Interviewer: The target is a bacterial superinfection exclusion protein, or possibly one domain of it: MTKKLRIWHVPQVPGERMIVEVPDLASARLVLNTLAQYDLFQLEQNIKPDFANAQGLEVLDPATGEWEDWYDDETGLSFEEYCIEGYLDQPTDSE

The starting design is an 87-residue minibinder: QKLIVKPRLENGILIVEIVDEKGRRMFMQYHPEKMSPERKQLALEALKEAKEKGLLTEEHLKFVEFVQGTDALAIRDFYLMIALRDQ

Predicted complex (target, then binder):
Amino acid sequence: MTKKLRIWHVPQVPGERMIVEVPDLASARLVLNTLAQYDLFQLEQNIKPDFANAQGLEVLDPATGEWEDWYDDETGLSFEEYCIEGYLDQPTDSE
Amino acid sequence: QKLIVKPRLENGILIVEIVDEKGRRMFMQYHPEKMSPERKQLALEALKEAKEKGLLTEEHLKFVEFVQGTDALAIRDFYLMIALRDQ
Repeated sequence: MTKKLRIWHVPQVPGERMIVEVPDLASARLVLNTLAQYDLFQLEQNIKPDFANAQGLEVLDPATGEWEDWYDDETGLSFEEYCIEGYLDQPTDSE
Repeated sequence: QKLIVKPRLENGILIVEIVDEKGRRMFMQYHPEKMSPERKQLALEALKEAKEKGLLTEEHLKFVEFVQGTDALAIRDFYLMIALRDQ
């Protein structure tokens, strides 16, 4: 639950990654969705001629010091699949 | 060399998750109906290349043609982004 997480986002592939450390999976989803919405907004407002982004969620492996792609340990799902399956939409009051 | 390519279309936005055999993964988003002419050309070239290299299954090819080759472009972009991450 306290593993270090970061998202990365490339607003126009290919390009440089924007990195944002996040405290949890719900924050990761919010930041990633917001950045994608901003890219789409720029396309729709003719600020950018195209919409072609890339995104990911990474977790720090404390043994290696390397950031690795996140997946759920119990299900093996990627973060996108994990969100699609609704795991982040479950009530948190009973925890 | 085989990739797992998981496209979905949501509100006109194509979201493509790609996972390689080493478990490296990312997801990319495109707007197939609003692509620039330059990106449309890249998607068609990527589709041609992917077909020649046998990178796509028959079922996936039908979906890729539906989204104007954007899935094939995502495969190309995935490899480019992986190469950039490794530098």

What does the site look like?

Designer: The binder's third strand pairs with the target's backbone at N53 and Q55. Its third helix covers target V10, V13 and P14, while its first two strands face the acidic target residues E80 and E81. All structures and outcomes here are computed predictions, unconfirmed by measurement.

Interviewer: Binder M81 rests against target V10, V13 and P14. What does the swap M81E do?

Designer: Predicted affinity is much lower, and the binder has no reliable placement. A charged carboxylate probably suits that nonpolar patch poorly. The starting design remains the current lead.

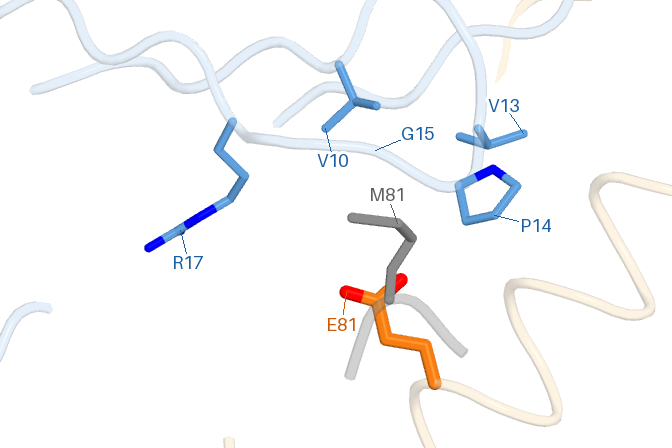
Binder M81E overlaid on the earlier pose near target V10, V13 and P14, with the old side chain gray, the new one orange and target residues blue. Dashes in these pictures mark polar contacts in a single prediction; the text goes by what most predictions agree on, which may be fewer bonds.

Interviewer: Binder R25, on the third strand, touches target D69 and S78, with a backbone hydrogen bond to D69. What about R25L?

Designer: It is predicted to destabilize the complex greatly, leaving the pose uncertain. Leucine may be a poor match for such polar neighbours.

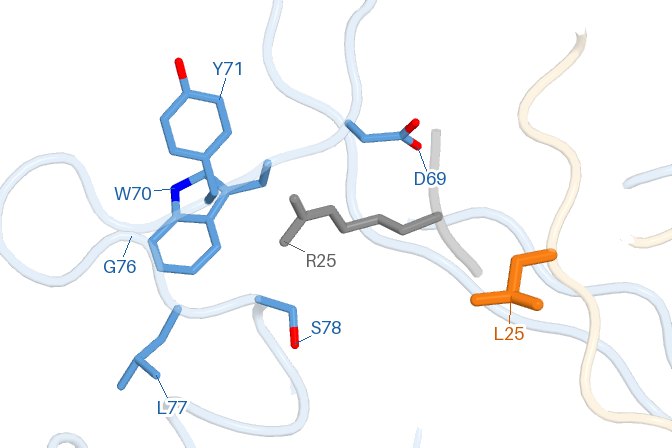
Binder R25L overlaid on the earlier pose near target D69, Y71 and S78.

Interviewer: And E17R/D86N? Binder E17 hydrogen-bonds to target S78, touches E80 and lies near E81, while binder D86 has no lasting contact.

Designer: Predicted binding is sharply reduced, with no dependable pose. Arginine might be too bulky here despite its complementary charge, but either swap could be responsible.

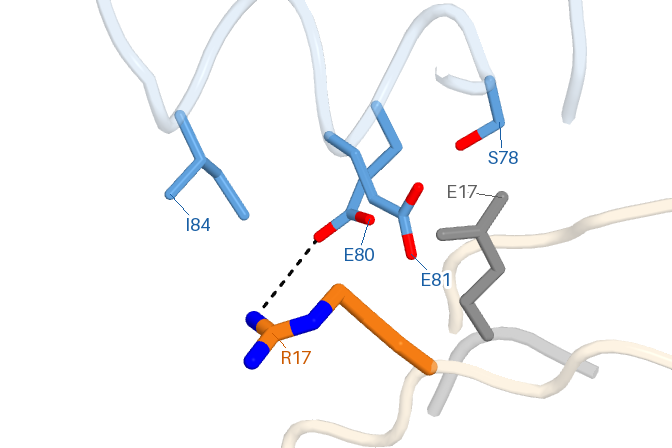
Binder E17R beside target S78, E80, E81 and I84.

Interviewer: Binder Y30 lies against target A52, and binder L80 against target P14. How does Y30N/L80Q fare?

Designer: Predicted affinity is lower, and the new contacts are uncertain. Both swaps give up hydrophobic surface, which may matter, though their effects cannot be separated.

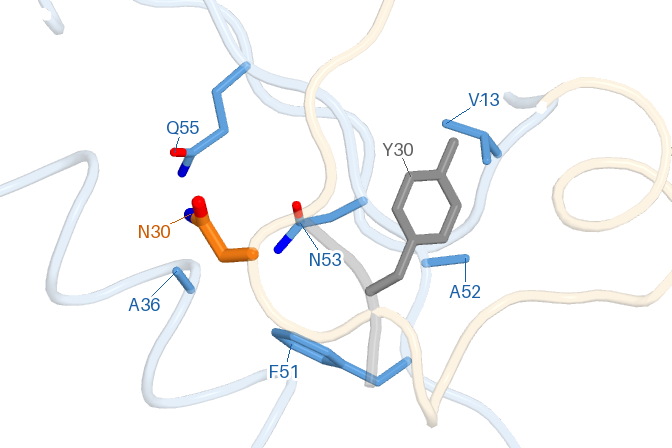
Binder Y30N overlaid on the earlier pose near target V13, F51, A52 and N53.

Interviewer: What if binder E17, on the second strand beside target S78, E80 and E81, takes the swap E17T?

Designer: Predicted affinity is much higher, and this candidate becomes the current lead. The threonine hydrogen-bonds to target E80 and touches E81. Binder I15 also reaches target E80, while binder R85 leaves target R17. A small, neutral side chain probably relieves charge repulsion while still offering a hydrogen bond.

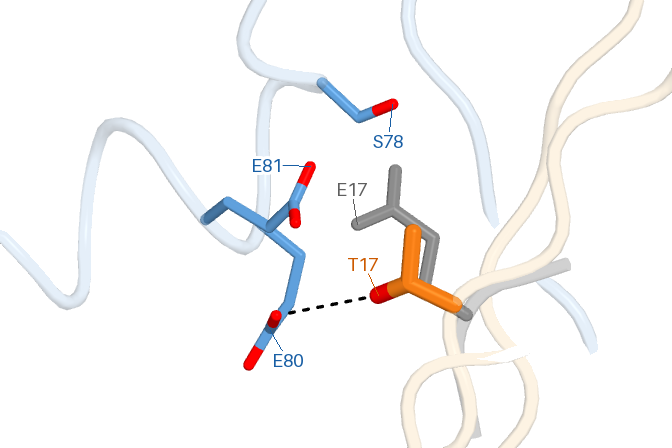
Binder E17T beside target S78, E80 and E81.

Interviewer: With E17T in place, binder M81 touches target V13 and P14. What does M81E do now?

Designer: Predicted binding is again greatly reduced, and no clear pose emerges. Easing repulsion elsewhere apparently does not offset a charge on this patch.

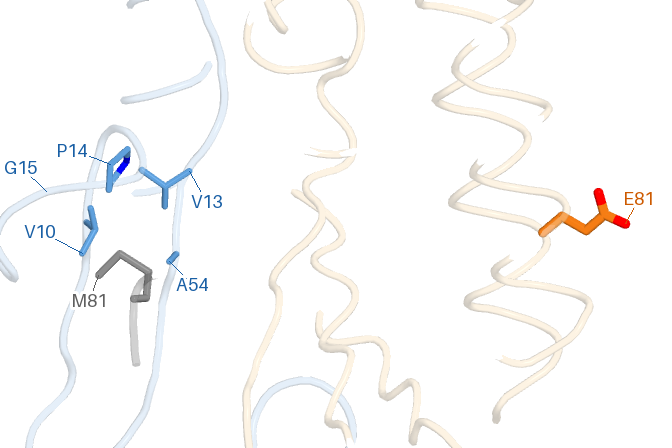
Binder M81E overlaid on the earlier pose near target V10, V13 and P14.

Interviewer: Binder K34 sits in a loop against target L43. What about K34R/M81E, which also replaces that methionine?

Designer: The pair is predicted to destabilize the complex severely, with no trustworthy placement. M81E does that alone, so this says little about K34R.

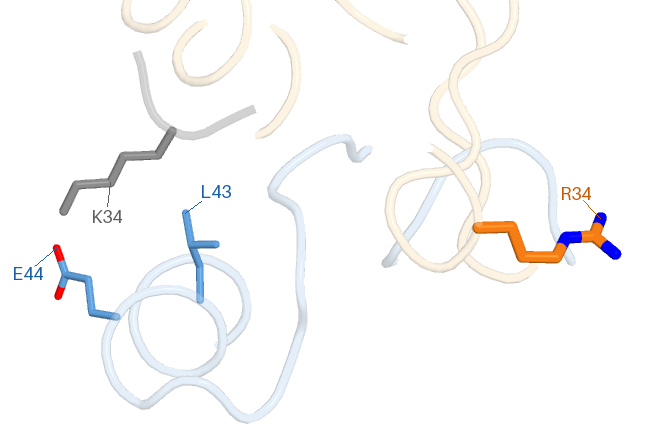
Binder K34R overlaid on the earlier pose near target L43 and E44.

Interviewer: And Y30N by itself, replacing the binder tyrosine on target A52?

Designer: Predicted affinity is far lower than the current lead's, and the pose is unresolved. The ring probably supplies packing that asparagine cannot. The contacts do not explain why the earlier pair with L80Q costs less.

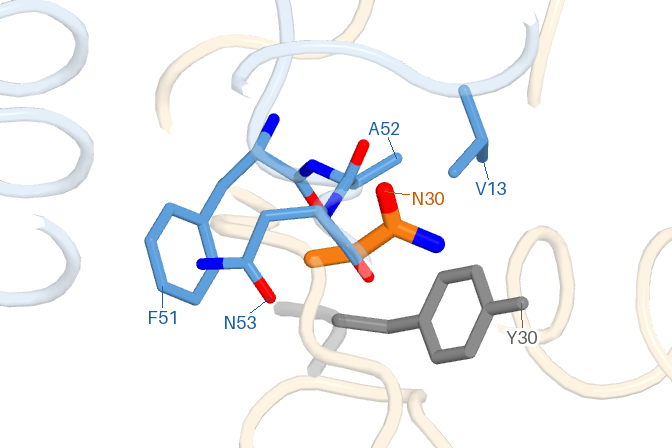
Binder Y30N overlaid on the earlier pose near target V13, F51, A52 and N53.

Interviewer: How about K34R/D71I? Binder K34 touches target L43, and binder D71, in the third helix, has no steady partner on the target.

Designer: Predicted binding is greatly improved, so both swaps join E17T in the current lead. Binder R34 still touches target L43, and binder I71 stays off the interface. Elsewhere, binder F27 gains target L32, G56 and F79, while binder K6 loses packing against target E81. A subtle repositioning is possible, but the local contacts do not explain the gain, and neither swap can take sole credit.

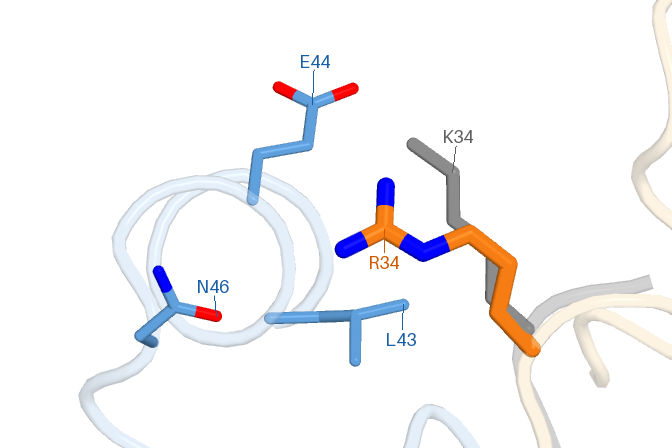
Binder K34R beside target L43, E44 and N46.

Interviewer: Binder T17 meets target E80 and E81. Binder R39, in the first helix, forms a salt bridge with target D50, touches A52 and hydrogen-bonds to the V13 backbone. What does T17K/R39W do?

Designer: It gives much lower predicted affinity. The lysine bridges to target E81, but the threonine's hydrogen bond and binder K6's salt bridge disappear. The tryptophan packs in place and hydrogen-bonds to target D50, without arginine's salt bridge or backbone bond. Either set of losses could account for the drop.

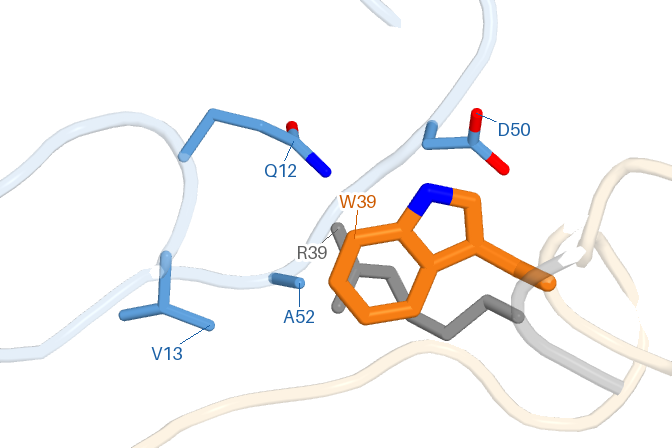
Binder R39W beside target Q12, V13, D50 and A52.

Interviewer: Binder K6, on the first strand, makes that salt bridge to target E81. What about K6Y?

Designer: Predicted binding is reduced. The tyrosine finds no steady contact, and binder F27 loses target L32 and F79. The missing charge pair is the likely cost.

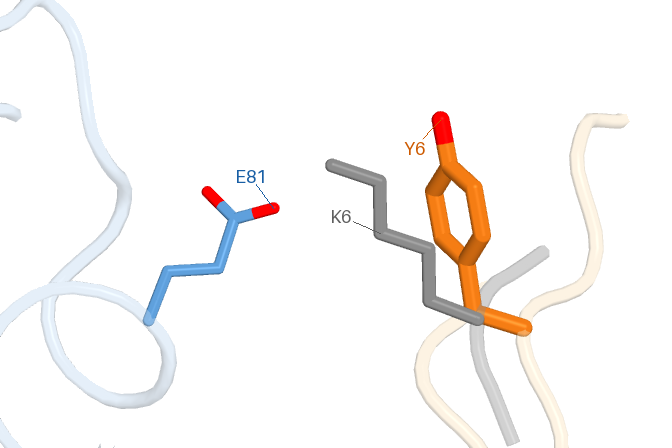
Binder K6Y beside target E81.

Interviewer: In the current lead, binder M81 covers target V10, V13 and P14. How does M81R compare?

Designer: It is predicted to destabilize the complex strongly, and the binder cannot be placed with confidence. With both charges disfavoured, the patch seems to need a nonpolar partner.

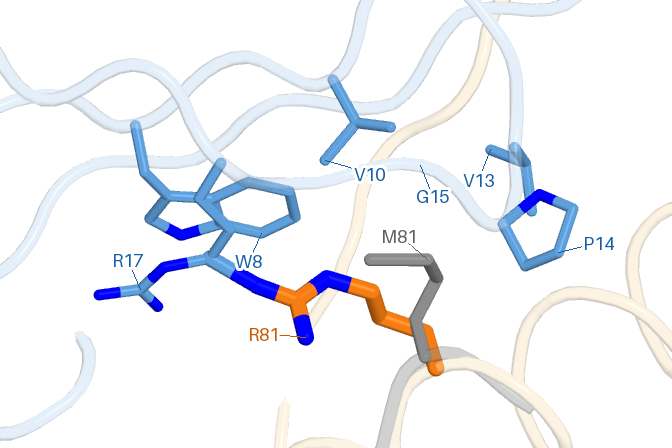
Binder M81R near target V10, V13, P14 and R17.

Interviewer: Binder T70, in the third helix, has no regular contact with the target. What does T70V change?

Designer: Predicted binding is essentially unchanged, and the current lead stays. Valine makes no steady contact either. Binder F27 loses target L32 and F79 here too, suggesting those contacts are not decisive.

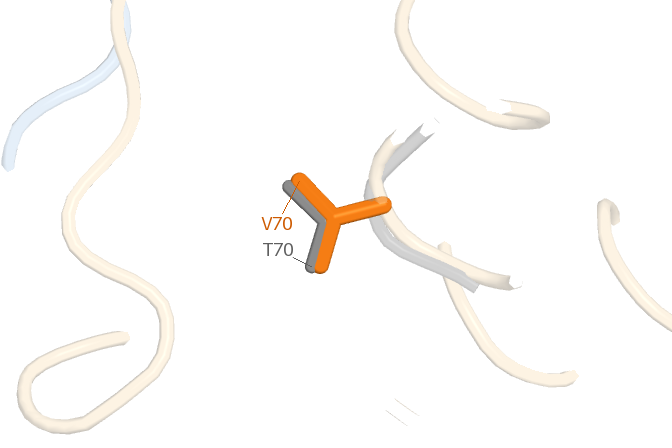
Binder T70V, with no target residue close enough to be drawn.

Interviewer: Binder R25 now touches target D69, Y71 and S78, with hydrogen bonds to D69, S78 and the G76 backbone. Binder L80 touches target P14. What about R25K/L80H?

Designer: Predicted affinity is much lower. The lysine keeps the packing but trades those hydrogen bonds for one to the target W70 backbone, and the histidine still meets target P14. Arginine's bonding network may be what is missed, consistent with R25L, though L80H could contribute.

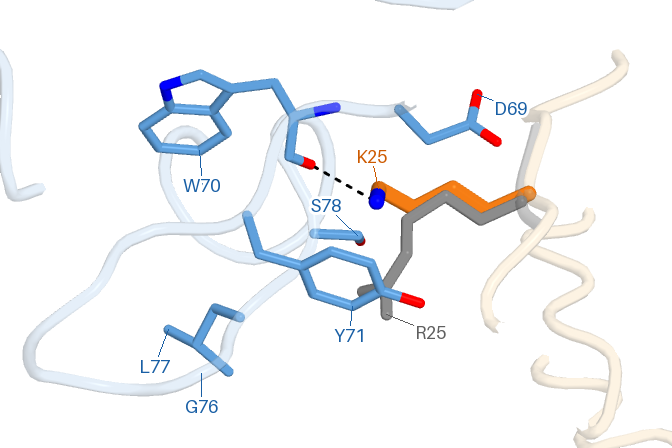
Binder R25K beside target D69, W70, Y71, G76 and S78.

Interviewer: Binder Q29 pairs with the backbone of target N53, touches F51 and hydrogen-bonds to Q55. What happens with Q29Y?

Designer: Predicted binding is heavily reduced. The backbone pairing survives, but the tyrosine bonds to target E80 and gives up Q55 and F51. Binder I13 loses target L40 and F51, and binder K6 loses its salt bridge. Despite some new contacts elsewhere, the larger ring probably shifts the sheet unfavourably.

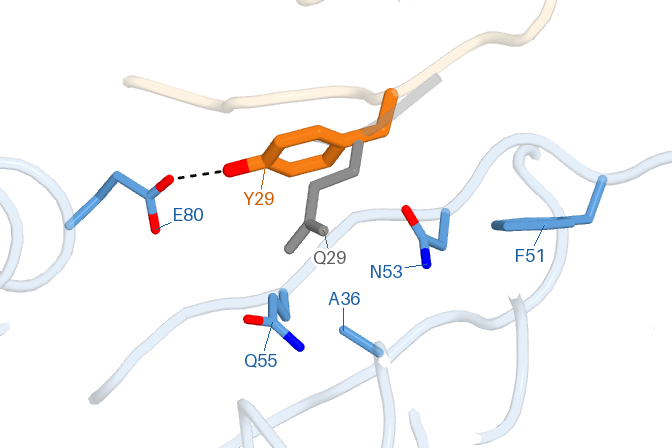
Binder Q29Y beside target F51, N53, Q55 and E80.

Interviewer: Binder K6 forms a salt bridge with target E81, as binder R85 does with target D69. How does K6Y/R85H fare?

Designer: This candidate has far lower predicted affinity. The tyrosine touches target E81 and the histidine touches target R17, but both bridges are gone. The drop exceeds that of K6Y alone, suggesting that binder R85 contributes too.

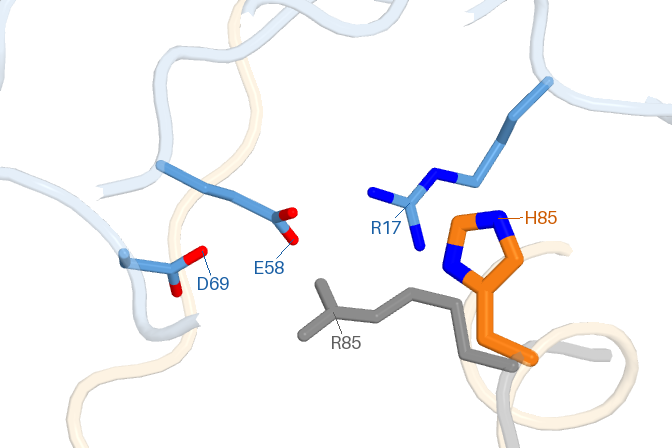
Binder R85H beside target R17, E58 and D69.

Interviewer: Binder F27 pairs with the backbone of target Q55 and nestles among L32, Q55, G56, F79 and E80. And F27I?

Designer: That swap is predicted to destabilize the complex. Isoleucine keeps the backbone bond but packs only against target E80, and binder I15, T17 and M28 each lose some packing. The ring probably fills this space better and helps seat its neighbours.

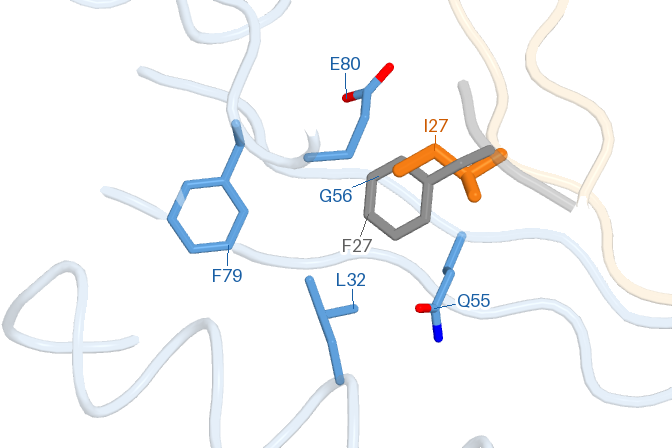
Binder F27I beside target L32, Q55, G56, F79 and E80.

Interviewer: Binder M35, in a loop, only grazes target P49 and D50. What does M35Q do?

Designer: Predicted binding stays about the same, so the swap is not kept. Glutamine just brushes target D50, as might suit a peripheral position. Binder H31 loses its backbone bond to target F51, and binder R39 its salt bridge to target D50, at no evident cost.

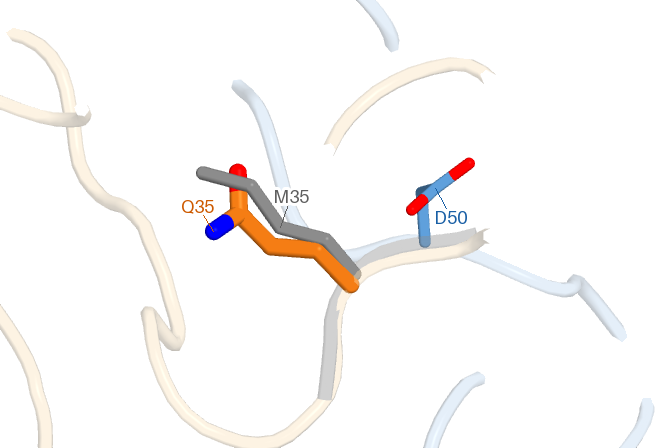
Binder M35Q beside target D50.

Interviewer: Which design comes out best overall?

Designer: The one carrying E17T/K34R/D71I, with much higher predicted affinity than the start and a confidently modelled interface: QKLIVKPRLENGILIVTIVDEKGRRMFMQYHPERMSPERKQLALEALKEAKEKGLLTEEHLKFVEFVQGTIALAIRDFYLMIALRDQ

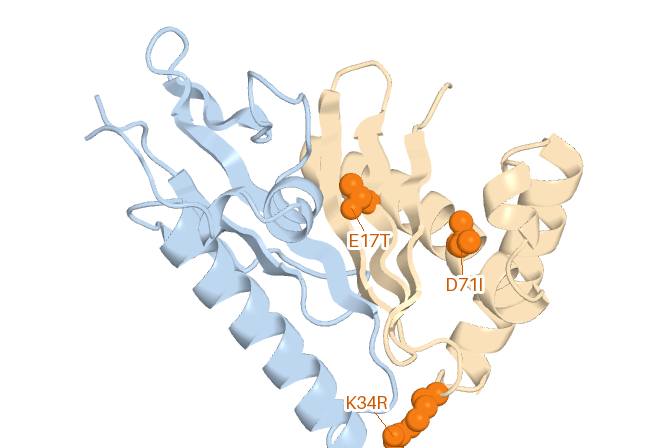
The final complex, with the target pale blue, the binder pale orange and the E17T/K34R/D71I side chains as orange spheres.

Interviewer: So what does this target want from a binder?

Designer: The predictions favour a strand paired with target N53 and Q55, carrying aromatic rings at binder positions 27 and 30, glutamine at 29 and a hydrogen-bonding arginine at 25. Over target V10, V13 and P14, they favour a nonpolar side chain like binder M81, with either charge to be avoided.

Beside target E80 and E81, a small, neutral hydrogen-bond donor does best at binder position 17. Long positive side chains there fare poorly, though they appear only alongside other swaps. Positive charge is favoured at binder position 6, facing target E81, and probably at 85, facing target D69. Binder R39 looks worth keeping, on less direct evidence, and binder R34 and I71 are supported only as a pair. Binder positions 35 and 70 tolerate the swaps tried, whereas the predictions discourage shrinking the pairing strand's rings or crowding position 29 with a new one.